The starting design is a 75-residue minibinder whose three helices lie against the helices of the flagellar protein FlgN from Alphaproteobacteria. Every structure and outcome here is a computational prediction, and none has been checked by experiment.

Target sequence: MATSQPDVAQIIKTEVGKLIELATPMVTLYRTLSRLLEQEREALNQRNPERLEELATHIGHTLEEIHAHDQLRQKMTRQLGARLGLAGERLNLKSLDEALGGNTGLIALRGQLTEEIAKADRINRHNQAAFTGVLSATESMLRALKESTQGPVASYNRKGNRHASASRFHLISKQL

Starting design: MEKILKKYLKGLKKGRGLTFALEAYFEMEENGIEIKDKEKAIKILEKAVKKLKNYINQKKTLREFLKEFIDDLDD

In silico complex, binder last:
Amino acid sequence: MATSQPDVAQIIKTEVGKLIELATPMVTLYRTLSRLLEQEREALNQRNPERLEELATHIGHTLEEIHAHDQLRQKMTRQLGARLGLAGERLNLKSLDEALGGNTGLIALRGQLTEEIAKADRINRHNQAAFTGVLSATESMLRALKESTQGPVASYNRKGNRHASASRFHLISKQL
Amino acid sequence: MEKILKKYLKGLKKGRGLTFALEAYFEMEENGIEIKDKEKAIKILEKAVKKLKNYINQKKTLREFLKEFIDDLDD
Repeated sequence: MATSQPDVAQIIKTEVGKLIELATPMVTLYRTLSRLLEQEREALNQRNPERLEELATHIGHTLEEIHAHDQLRQKMTRQLGARLGLAGERLNLKSLDEALGGNTGLIALRGQLTEEIAKADRINRHNQAAFTGVLSATESMLRALKESTQGPVASYNRKGNRHASASRFHLISKQL
Repeated sequence: MEKILKKYLKGLKKGRGLTFALEAYFEMEENGIEIKDKEKAIKILEKAVKKLKNYINQKKTLREFLKEFIDDLDD
């Protein structure tokens, strides 16, 4: 009959397993974040601003879930570090794996998280650049309108001036 | 991390109305709709600029979140 009383080594093994179990959903959440960011890019290309606002809300919820899991991960990492006598030392997934003799799965988990975060960052940076382009185009159109109101367009009442302004707007709009 | 997240969520609420701000712009660009009132068009575009700037700031705040998360993994 096997003993039901765990020793210290088994408790640590169980706690490492729980840490991995808790942190693994964050890999999935970062994959969800990347999917949402891809959909954000697509919604802009399809000129669908209502979809953009929906996606922004979903991104916010995903970040909340990531944060909640990460707070629990950090708490468990500190608890495990204290059990191992590592209080006051640098505690991260890598240093914890090293202290446990390696081969815990924590390095693989860190690698997965780092890879998924880098992917999300790359997509988000691309999206930021795209919106910056839209902003620049919008600002150029705004300047054109303001200049046409203040300059030689003082004779703006004439048909030609109105058509020229409309034509300029149309040309700028097509560049986006 | 919590401060960055709160900053993002507050920016999300400030960013509401992006749909309204961009609808006229996209319609103009796609259909070549003639602008009947320059002063009204200026106000629409000024609102769009403000909403776009806020949205871009949210993308920047998301970058801060991701960077801080990686830093926390390594530190």

The binder's first helix rests on the target from Ala56 to His67, and its second begins beside target Pro49 and Glu53. The long third helix runs from target Lys146 past Leu135 and Phe131 to Ile117, ending near Arg110 and Arg90. Mutations are always in the binder, and each design is compared with its parent, the best design so far.

The first design changes leucine 52 to tyrosine and aspartate 75 to tyrosine. Leu52 lies against target Val134 and Leu135, while the terminal Asp75 forms a salt bridge with target Arg90. The design ranks level with the parent and is not kept. Tyr52 also reaches target Phe131 and Thr138, and Tyr75 leans on Arg90, so both sites appear to have room for a ring.

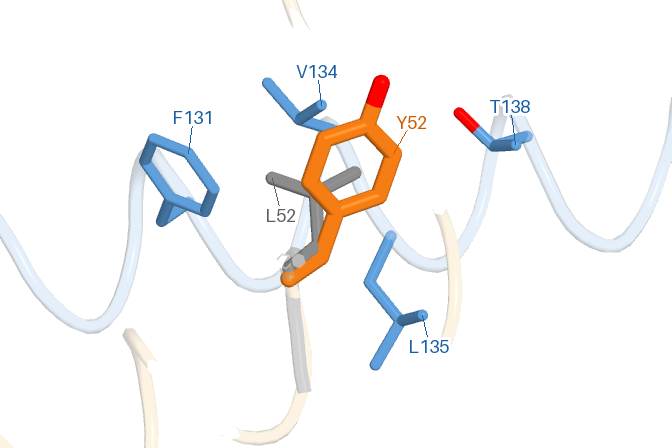
Leucine 52 to tyrosine beside target Phe131, Val134, Leu135 and Thr138, with the old side chain gray, the new one orange and target residues blue. These views use one predicted model apiece and draw its polar contacts as dashes; only those that persist from model to model count as bonds in the text.

Next come phenylalanine 26 to aspartate and glutamate 29 to tyrosine, in the second helix. Phe26 covers target Arg47 and Pro49, and Glu29 pairs with that same arginine. This design scores below the parent. Asp26 takes over the salt bridge but leaves Pro49, while Tyr29 meets target Met141, Ala166 and Phe169. A charge pair may be a poor substitute for a ring against proline, though the tyrosine could also be responsible.

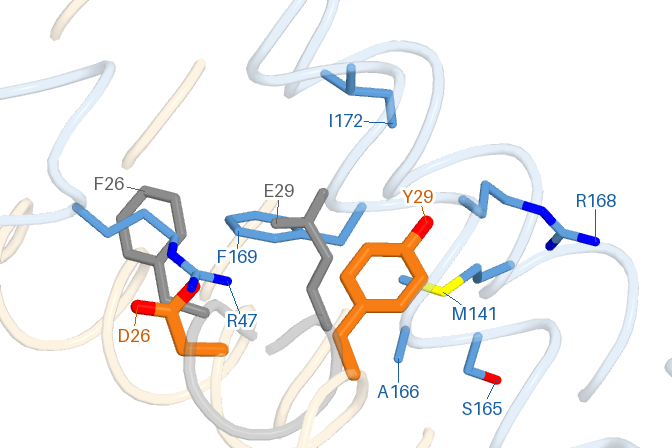
Glutamate 29 to tyrosine and phenylalanine 26 to aspartate, with target Arg47, Met141, Ala166 and Phe169.

Another design combines lysine 36 to arginine with isoleucine 56 to threonine. Lys36 has no lasting partner, whereas Ile56 touches target Phe131, Thr132 and Leu135. The ranking hardly moves, and the parent stays. Arg36 grazes target Ser173, and Thr56 holds only Phe131. New packing by binder Leu22 and Phe26 may offset the smaller side chain.

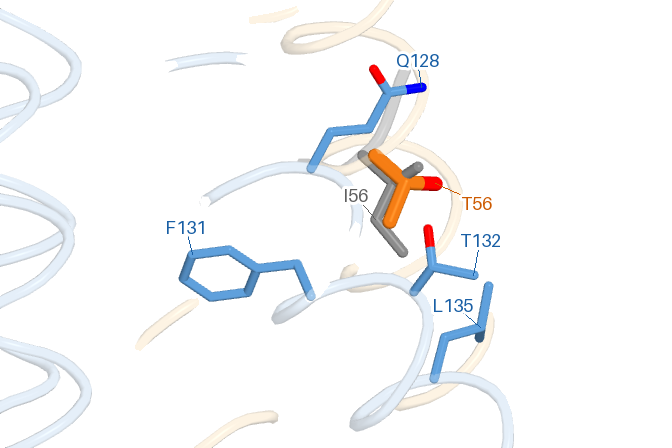
Isoleucine 56 to threonine, with target Gln128, Phe131, Thr132 and Leu135.

Glutamate 29 to alanine is then paired with tyrosine 55 to glutamine. Glu29 bridges to target Arg47, and Tyr55 hydrogen-bonds to target Glu40 while resting on Phe131. The design ranks better and becomes the parent, carrying both mutations forward. Ala29 only brushes target Met141, and Gln55 keeps Phe131 alone. Elsewhere, binder Leu12, Met28 and Leu52 gain contact with target Thr57, Met141 and Thr138, respectively. Smaller side chains may let the helices settle more closely, but neither mutation can be credited separately.

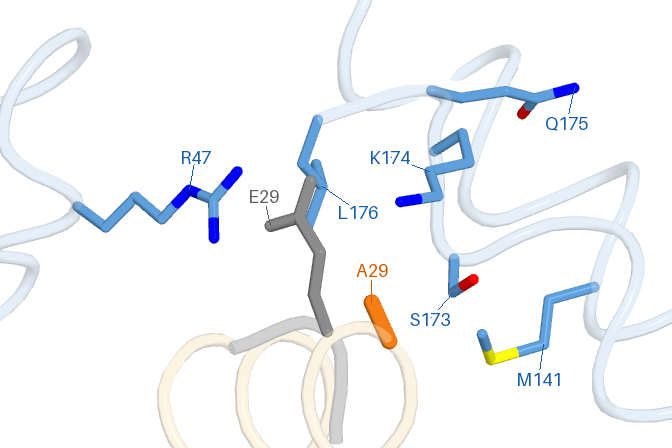
Glutamate 29 to alanine, with target Arg47, Met141 and Ser173 through Leu176.

The following design carries glutamine 55 to lysine and isoleucine 70 to glutamate. Gln55 sits on target Phe131, and Ile70 on target Ile117. Together they are predicted to destabilize the complex. Lys55 keeps Phe131 and adds a salt bridge to target Glu40, but Glu70 makes only glancing contact with Thr114 and Ile117. Replacing a hydrophobic contact with a charge plausibly costs more than the new bridge returns.

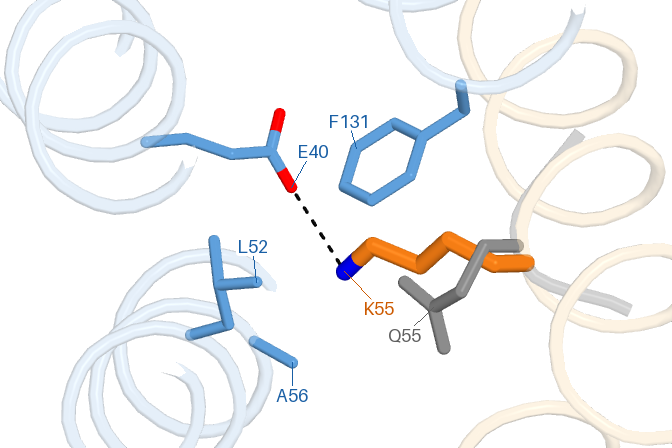
Glutamine 55 to lysine, with target Glu40, Leu52, Ala56 and Phe131.

In the first helix and the loop after it, the mutations are leucine 9 to threonine and arginine 16 to glycine. Leu9 lies over target Gly60 and Glu64, and Arg16 skims target Glu53. The result ranks worse. Thr9 loses Gly60 and scarcely reaches Glu64, while Gly16 still skims Glu53. Glycine leaves a hollow on a helix surface, which leucine probably fills better than threonine, although the loop change may matter too.

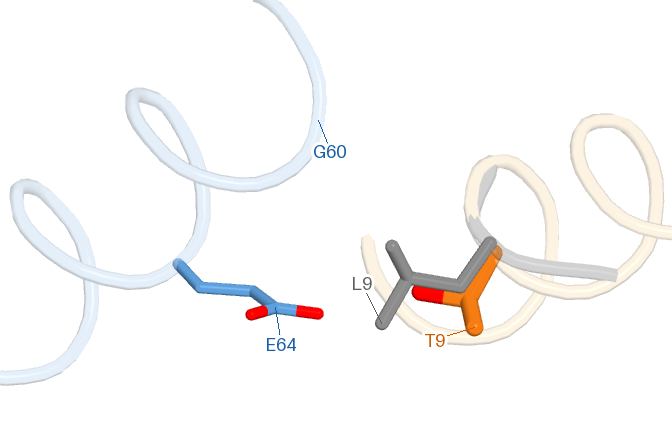
Leucine 9 to threonine, with target Gly60 and Glu64.

Toward the binder's C-terminus, a design makes leucine 66 to tyrosine and leucine 73 to valine. Leu66 nestles among target Tyr30, Ile117, Ala120 and Asp121, and Leu73 touches target Arg73, Arg110 and Leu113. It scores below the parent. Tyr66 loses Tyr30 and Ala120, and Val73 trades its partners for packing and a backbone hydrogen bond with target Leu93. The ring may be too bulky for its pocket, the valine too short for its own, or both.

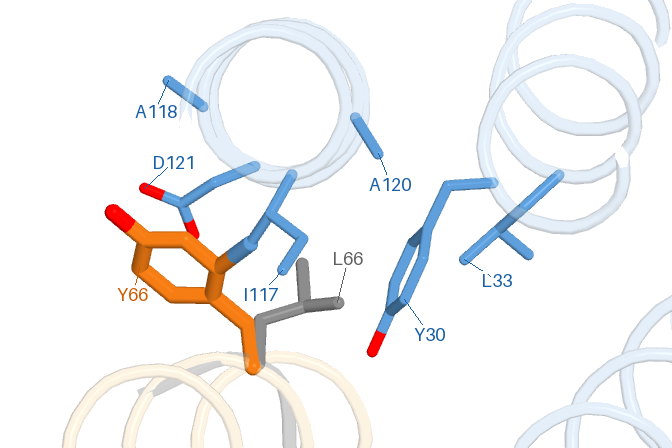
Leucine 66 to tyrosine, with target Tyr30, Leu33, Ile117, Ala120 and Asp121.

Now take leucine 52 to lysine with aspartate 74 to lysine. Leu52 contacts target Val134, Leu135 and Thr138. Asp74 makes a salt bridge with target Arg110 and a backbone hydrogen bond to Asn92. This design ranks far worse, and the binder shifts on the target. Lys52 remains against Val134 and Leu135, while Lys74 loses both polar links. A charge on a hydrophobic patch that accepted tyrosine is likely costly, as is a positive side chain facing arginine.

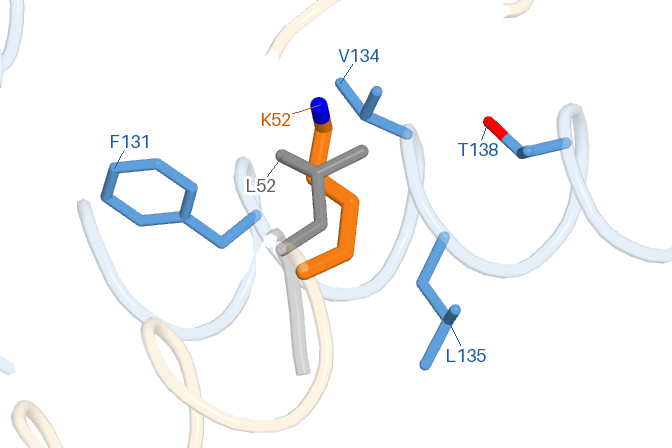
Leucine 52 to lysine, with target Phe131, Val134, Leu135 and Thr138.

Leucine 5 to glycine comes with arginine 63 to isoleucine. Leu5 rests on target Leu63, Glu64 and His67. Arg63 pairs with target Asp121 but also lies against the like-charged Arg125. The prediction is a less stable complex. Gly5 has no steady partner, and Ile63 retains only Arg125. Any relief from repulsion seems outweighed by the lost packing or salt bridge, and glycine also tends to weaken helices.

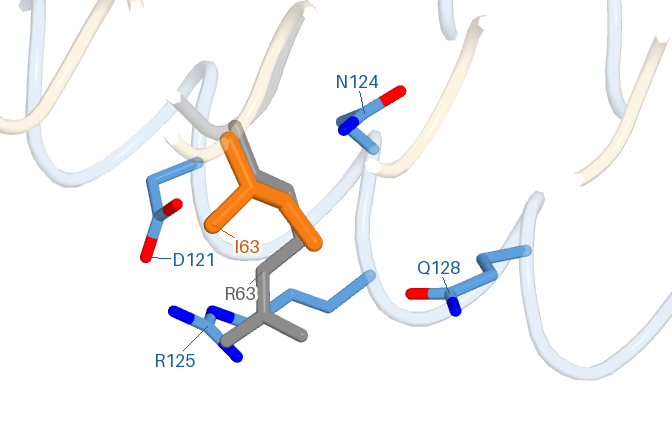
Arginine 63 to isoleucine, with target Asp121, Asn124, Arg125 and Gln128.

The next pair is tyrosine 8 to histidine and leucine 22 to valine. Tyr8 spans target Ile59, Gly60 and Leu63, and Leu22 touches target Pro49. The design ranks worse than its parent. Val22 keeps the proline contact, but His8 reaches only Leu63. The smaller, more polar ring probably covers this nonpolar stretch less well, though its effect is not isolated.

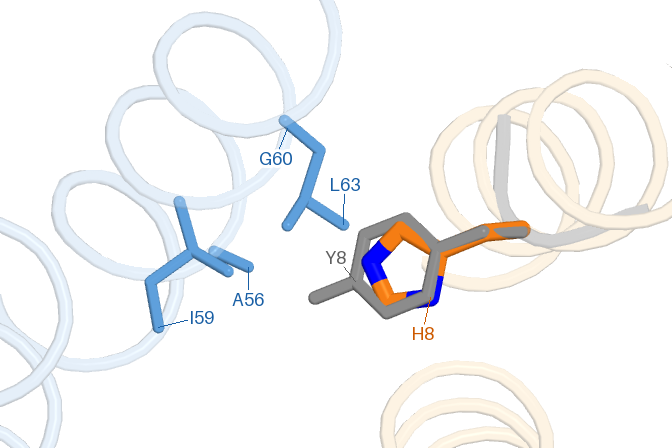
Tyrosine 8 to histidine, with target Ala56, Ile59, Gly60 and Leu63.

Phenylalanine 26 to tyrosine is tried with valine 49 to isoleucine. Phe26 lies on target Arg47 and Pro49, and Val49 on target Leu135, Thr138 and Glu139. This design scores above the parent and replaces it, so both mutations stay. Tyr26 preserves the ring's contacts, while Ile49 keeps those of valine and extends to target Leu142. Binder Leu52 also trades target Thr138 for Phe131. Fuller hydrophobic packing is a reasonable explanation, though the tyrosine may share in the gain.

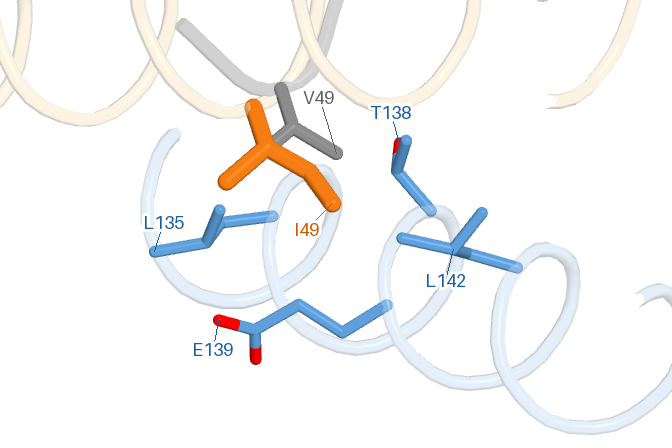
Valine 49 to isoleucine, with target Leu135, Thr138, Glu139 and Leu142.

Where the first helix ends, the mutations are glycine 15 to arginine and arginine 16 to glutamine. Both original residues lightly touch target Glu53. The design falls below the new parent. Arg15 hydrogen-bonds to the backbone of target Leu52 and rests on Ala56, and Gln16 still brushes Glu53, but binder Leu12 leaves target Thr57. The turn may need glycine's flexibility. Alternatively, both designs that remove Arg16 rank worse, so its charge may help near Glu53.

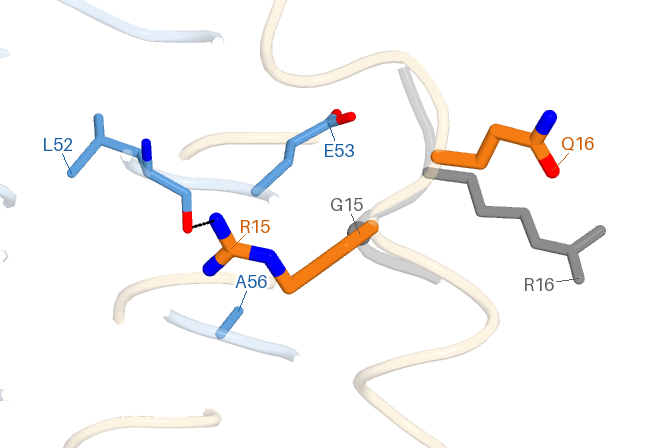
Glycine 15 to arginine and arginine 16 to glutamine, with target Leu52, Glu53 and Ala56.

Threonine 19 to alanine is combined with aspartate 72 to asparagine. Thr19 touches target Pro49 and Glu50 and hydrogen-bonds to Glu53 and the Pro49 backbone. Asp72 sits near the like-charged target Asp70. There is no clear change in rank, and the parent remains. Ala19 keeps Glu50 and a backbone hydrogen bond to Glu53, while Asn72 grazes target Asp70, Arg73 and Gln74. Either the threonine hydroxyl matters little, or relieving the repulsion compensates for its loss.

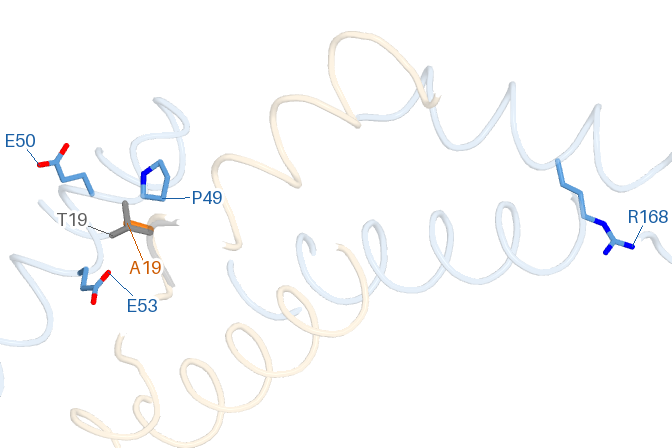
Threonine 19 to alanine, with target Pro49, Glu50 and Glu53.

Aspartate 72 to asparagine appears again, now with leucine 18 to phenylalanine. Asp72 neighbors target Asp70, and Leu18 hydrogen-bonds through its backbone to target Glu53. This combination ranks worse. Phe18 meets target Leu52 but loses the hydrogen bond, and Asn72 just reaches target Gln74. Since Asn72 was part of a neutral design, suspicion falls on the ring, which may push the helix end out of position.

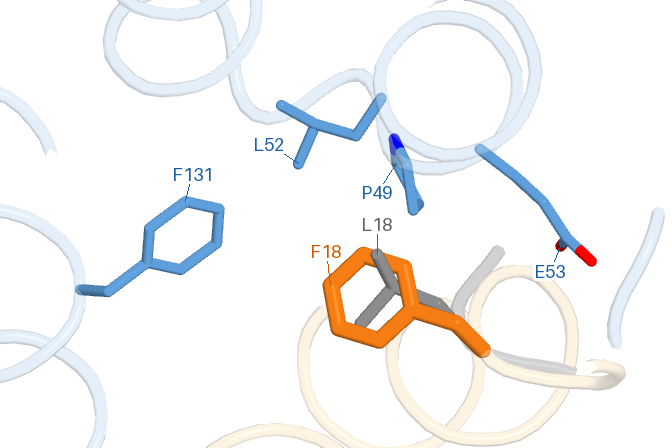
Leucine 18 to phenylalanine, with target Pro49, Leu52, Glu53 and Phe131.

Leucine 18 to phenylalanine is also tested with isoleucine 70 to lysine, at residues that contact target Glu53 and Ile117, respectively. The design scores far below the parent. Phe18 lies on target Leu52 and Glu53, and neither it nor binder Thr19 keeps its backbone bond to Glu53. Lys70 hardly reaches target Thr114 and Ile117. The steeper drop, together with the earlier glutamate result, suggests that position 70 needs a hydrophobic side chain more than either charge.

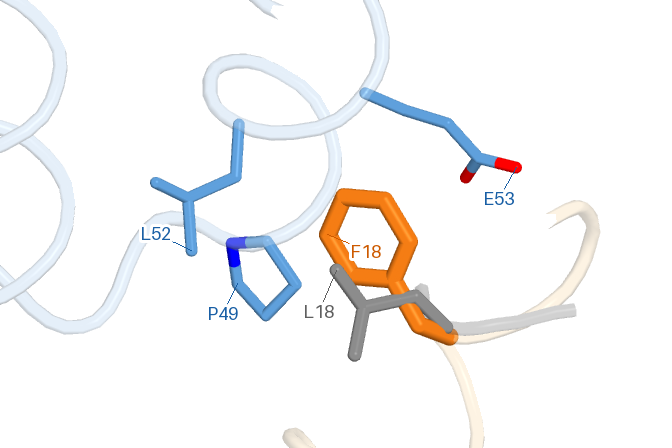
Leucine 18 to phenylalanine, with target Pro49, Leu52 and Glu53.

Another design makes threonine 19 to valine and arginine 63 to tyrosine. Thr19 hydrogen-bonds to target Pro49 and Glu53, and in this parent Arg63 lies against target Arg125. The pair is predicted to destabilize the complex. Val19 contacts target Pro49, Glu50 and Glu53 but retains only the backbone hydrogen bond. Tyr63 loosely touches target Asp121, Asn124 and Arg125. Alanine was tolerated at 19 and both replacements of Arg63 come in lower-ranking designs, so losing arginine is the likelier cause.

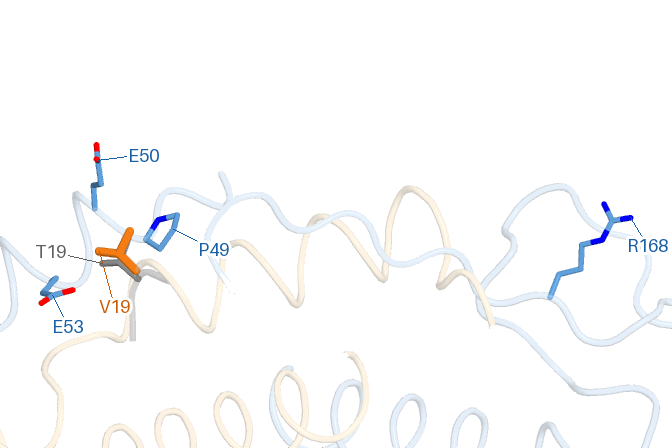
Threonine 19 to valine, with target Pro49, Glu50 and Glu53.

Glutamate 23 to valine is paired with lysine 40 to glutamine. Glu23 touches target Pro49, and Lys40 touches the target's terminal Leu176. The design scores about the same and is set aside. Val23 keeps Pro49, while Gln40 meets target Phe169 and hydrogen-bonds to Ser173. Neither position seems to depend on its charge.

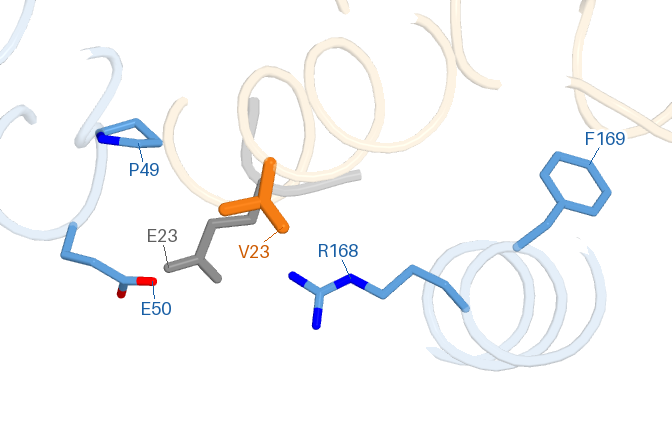
Glutamate 23 to valine, with target Pro49, Glu50, Arg168 and Phe169.

Glutamate 23 to aspartate then accompanies leucine 45 to alanine. Glu23 rests on target Pro49, and Leu45 on target Met141 and Leu142. Again the rank is essentially unchanged, so the parent stands. Asp23 only brushes Pro49, and Ala45 keeps Leu142 alone. Binder Ala41 now meets target Leu145 and binder Tyr25 hydrogen-bonds to target Thr138, which may make up the loss.

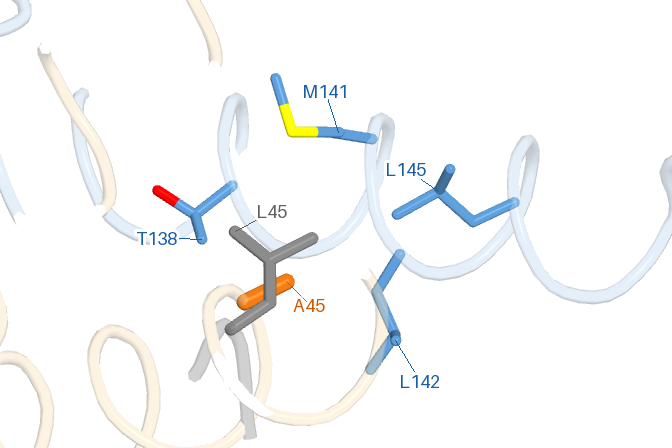
Leucine 45 to alanine, with target Thr138, Met141, Leu142 and Leu145.

The best design overall carries phenylalanine 26 to tyrosine, glutamate 29 to alanine, valine 49 to isoleucine and tyrosine 55 to glutamine. It ranks far better than the start, and its interface is predicted with confidence.

Final design: MEKILKKYLKGLKKGRGLTFALEAYYEMAENGIEIKDKEKAIKILEKAIKKLKNQINQKKTLREFLKEFIDDLDD

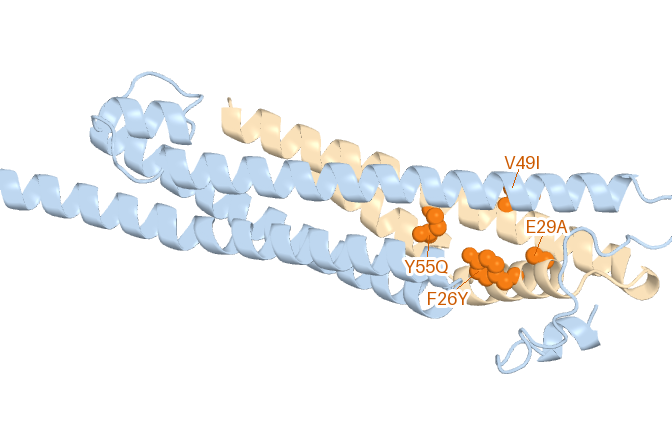
The whole final complex, with the target pale blue, the binder pale orange and side chains that differ from the start as orange spheres.

Because mutations come in pairs, preferences at single positions are inferences. The predictions chiefly favor well-fitted hydrophobic side chains along the target's helices. Binder Leu5, Tyr8 and Leu9 cover the stretch from target Ile59 to His67. Isoleucine at binder position 49 and leucine or tyrosine at 52 suit the patch from target Phe131 to Leu142. Binder Leu66, Ile70 and Leu73, with the unmutated Phe69, fit around target Tyr30, Leu113 and Ile117. An aromatic ring at 26 suits target Arg47 and Pro49, alongside a small residue at 29 and glutamine at 55.

Among polar features, the predictions favor keeping the backbone hydrogen bonds from binder residues 17 to 19 to target Glu53, an aspartate at 74 facing target Arg110, and probably binder Arg16 and Arg63. Binder positions 23, 36, 40, 45, 56 and 75 look more forgiving. The changes to avoid are charges at 52 or 70, a positive charge at 74, rings at 18 or 66, and smaller side chains at 5, 8 or 9. On this target, a new salt bridge does not appear to repay lost hydrophobic packing.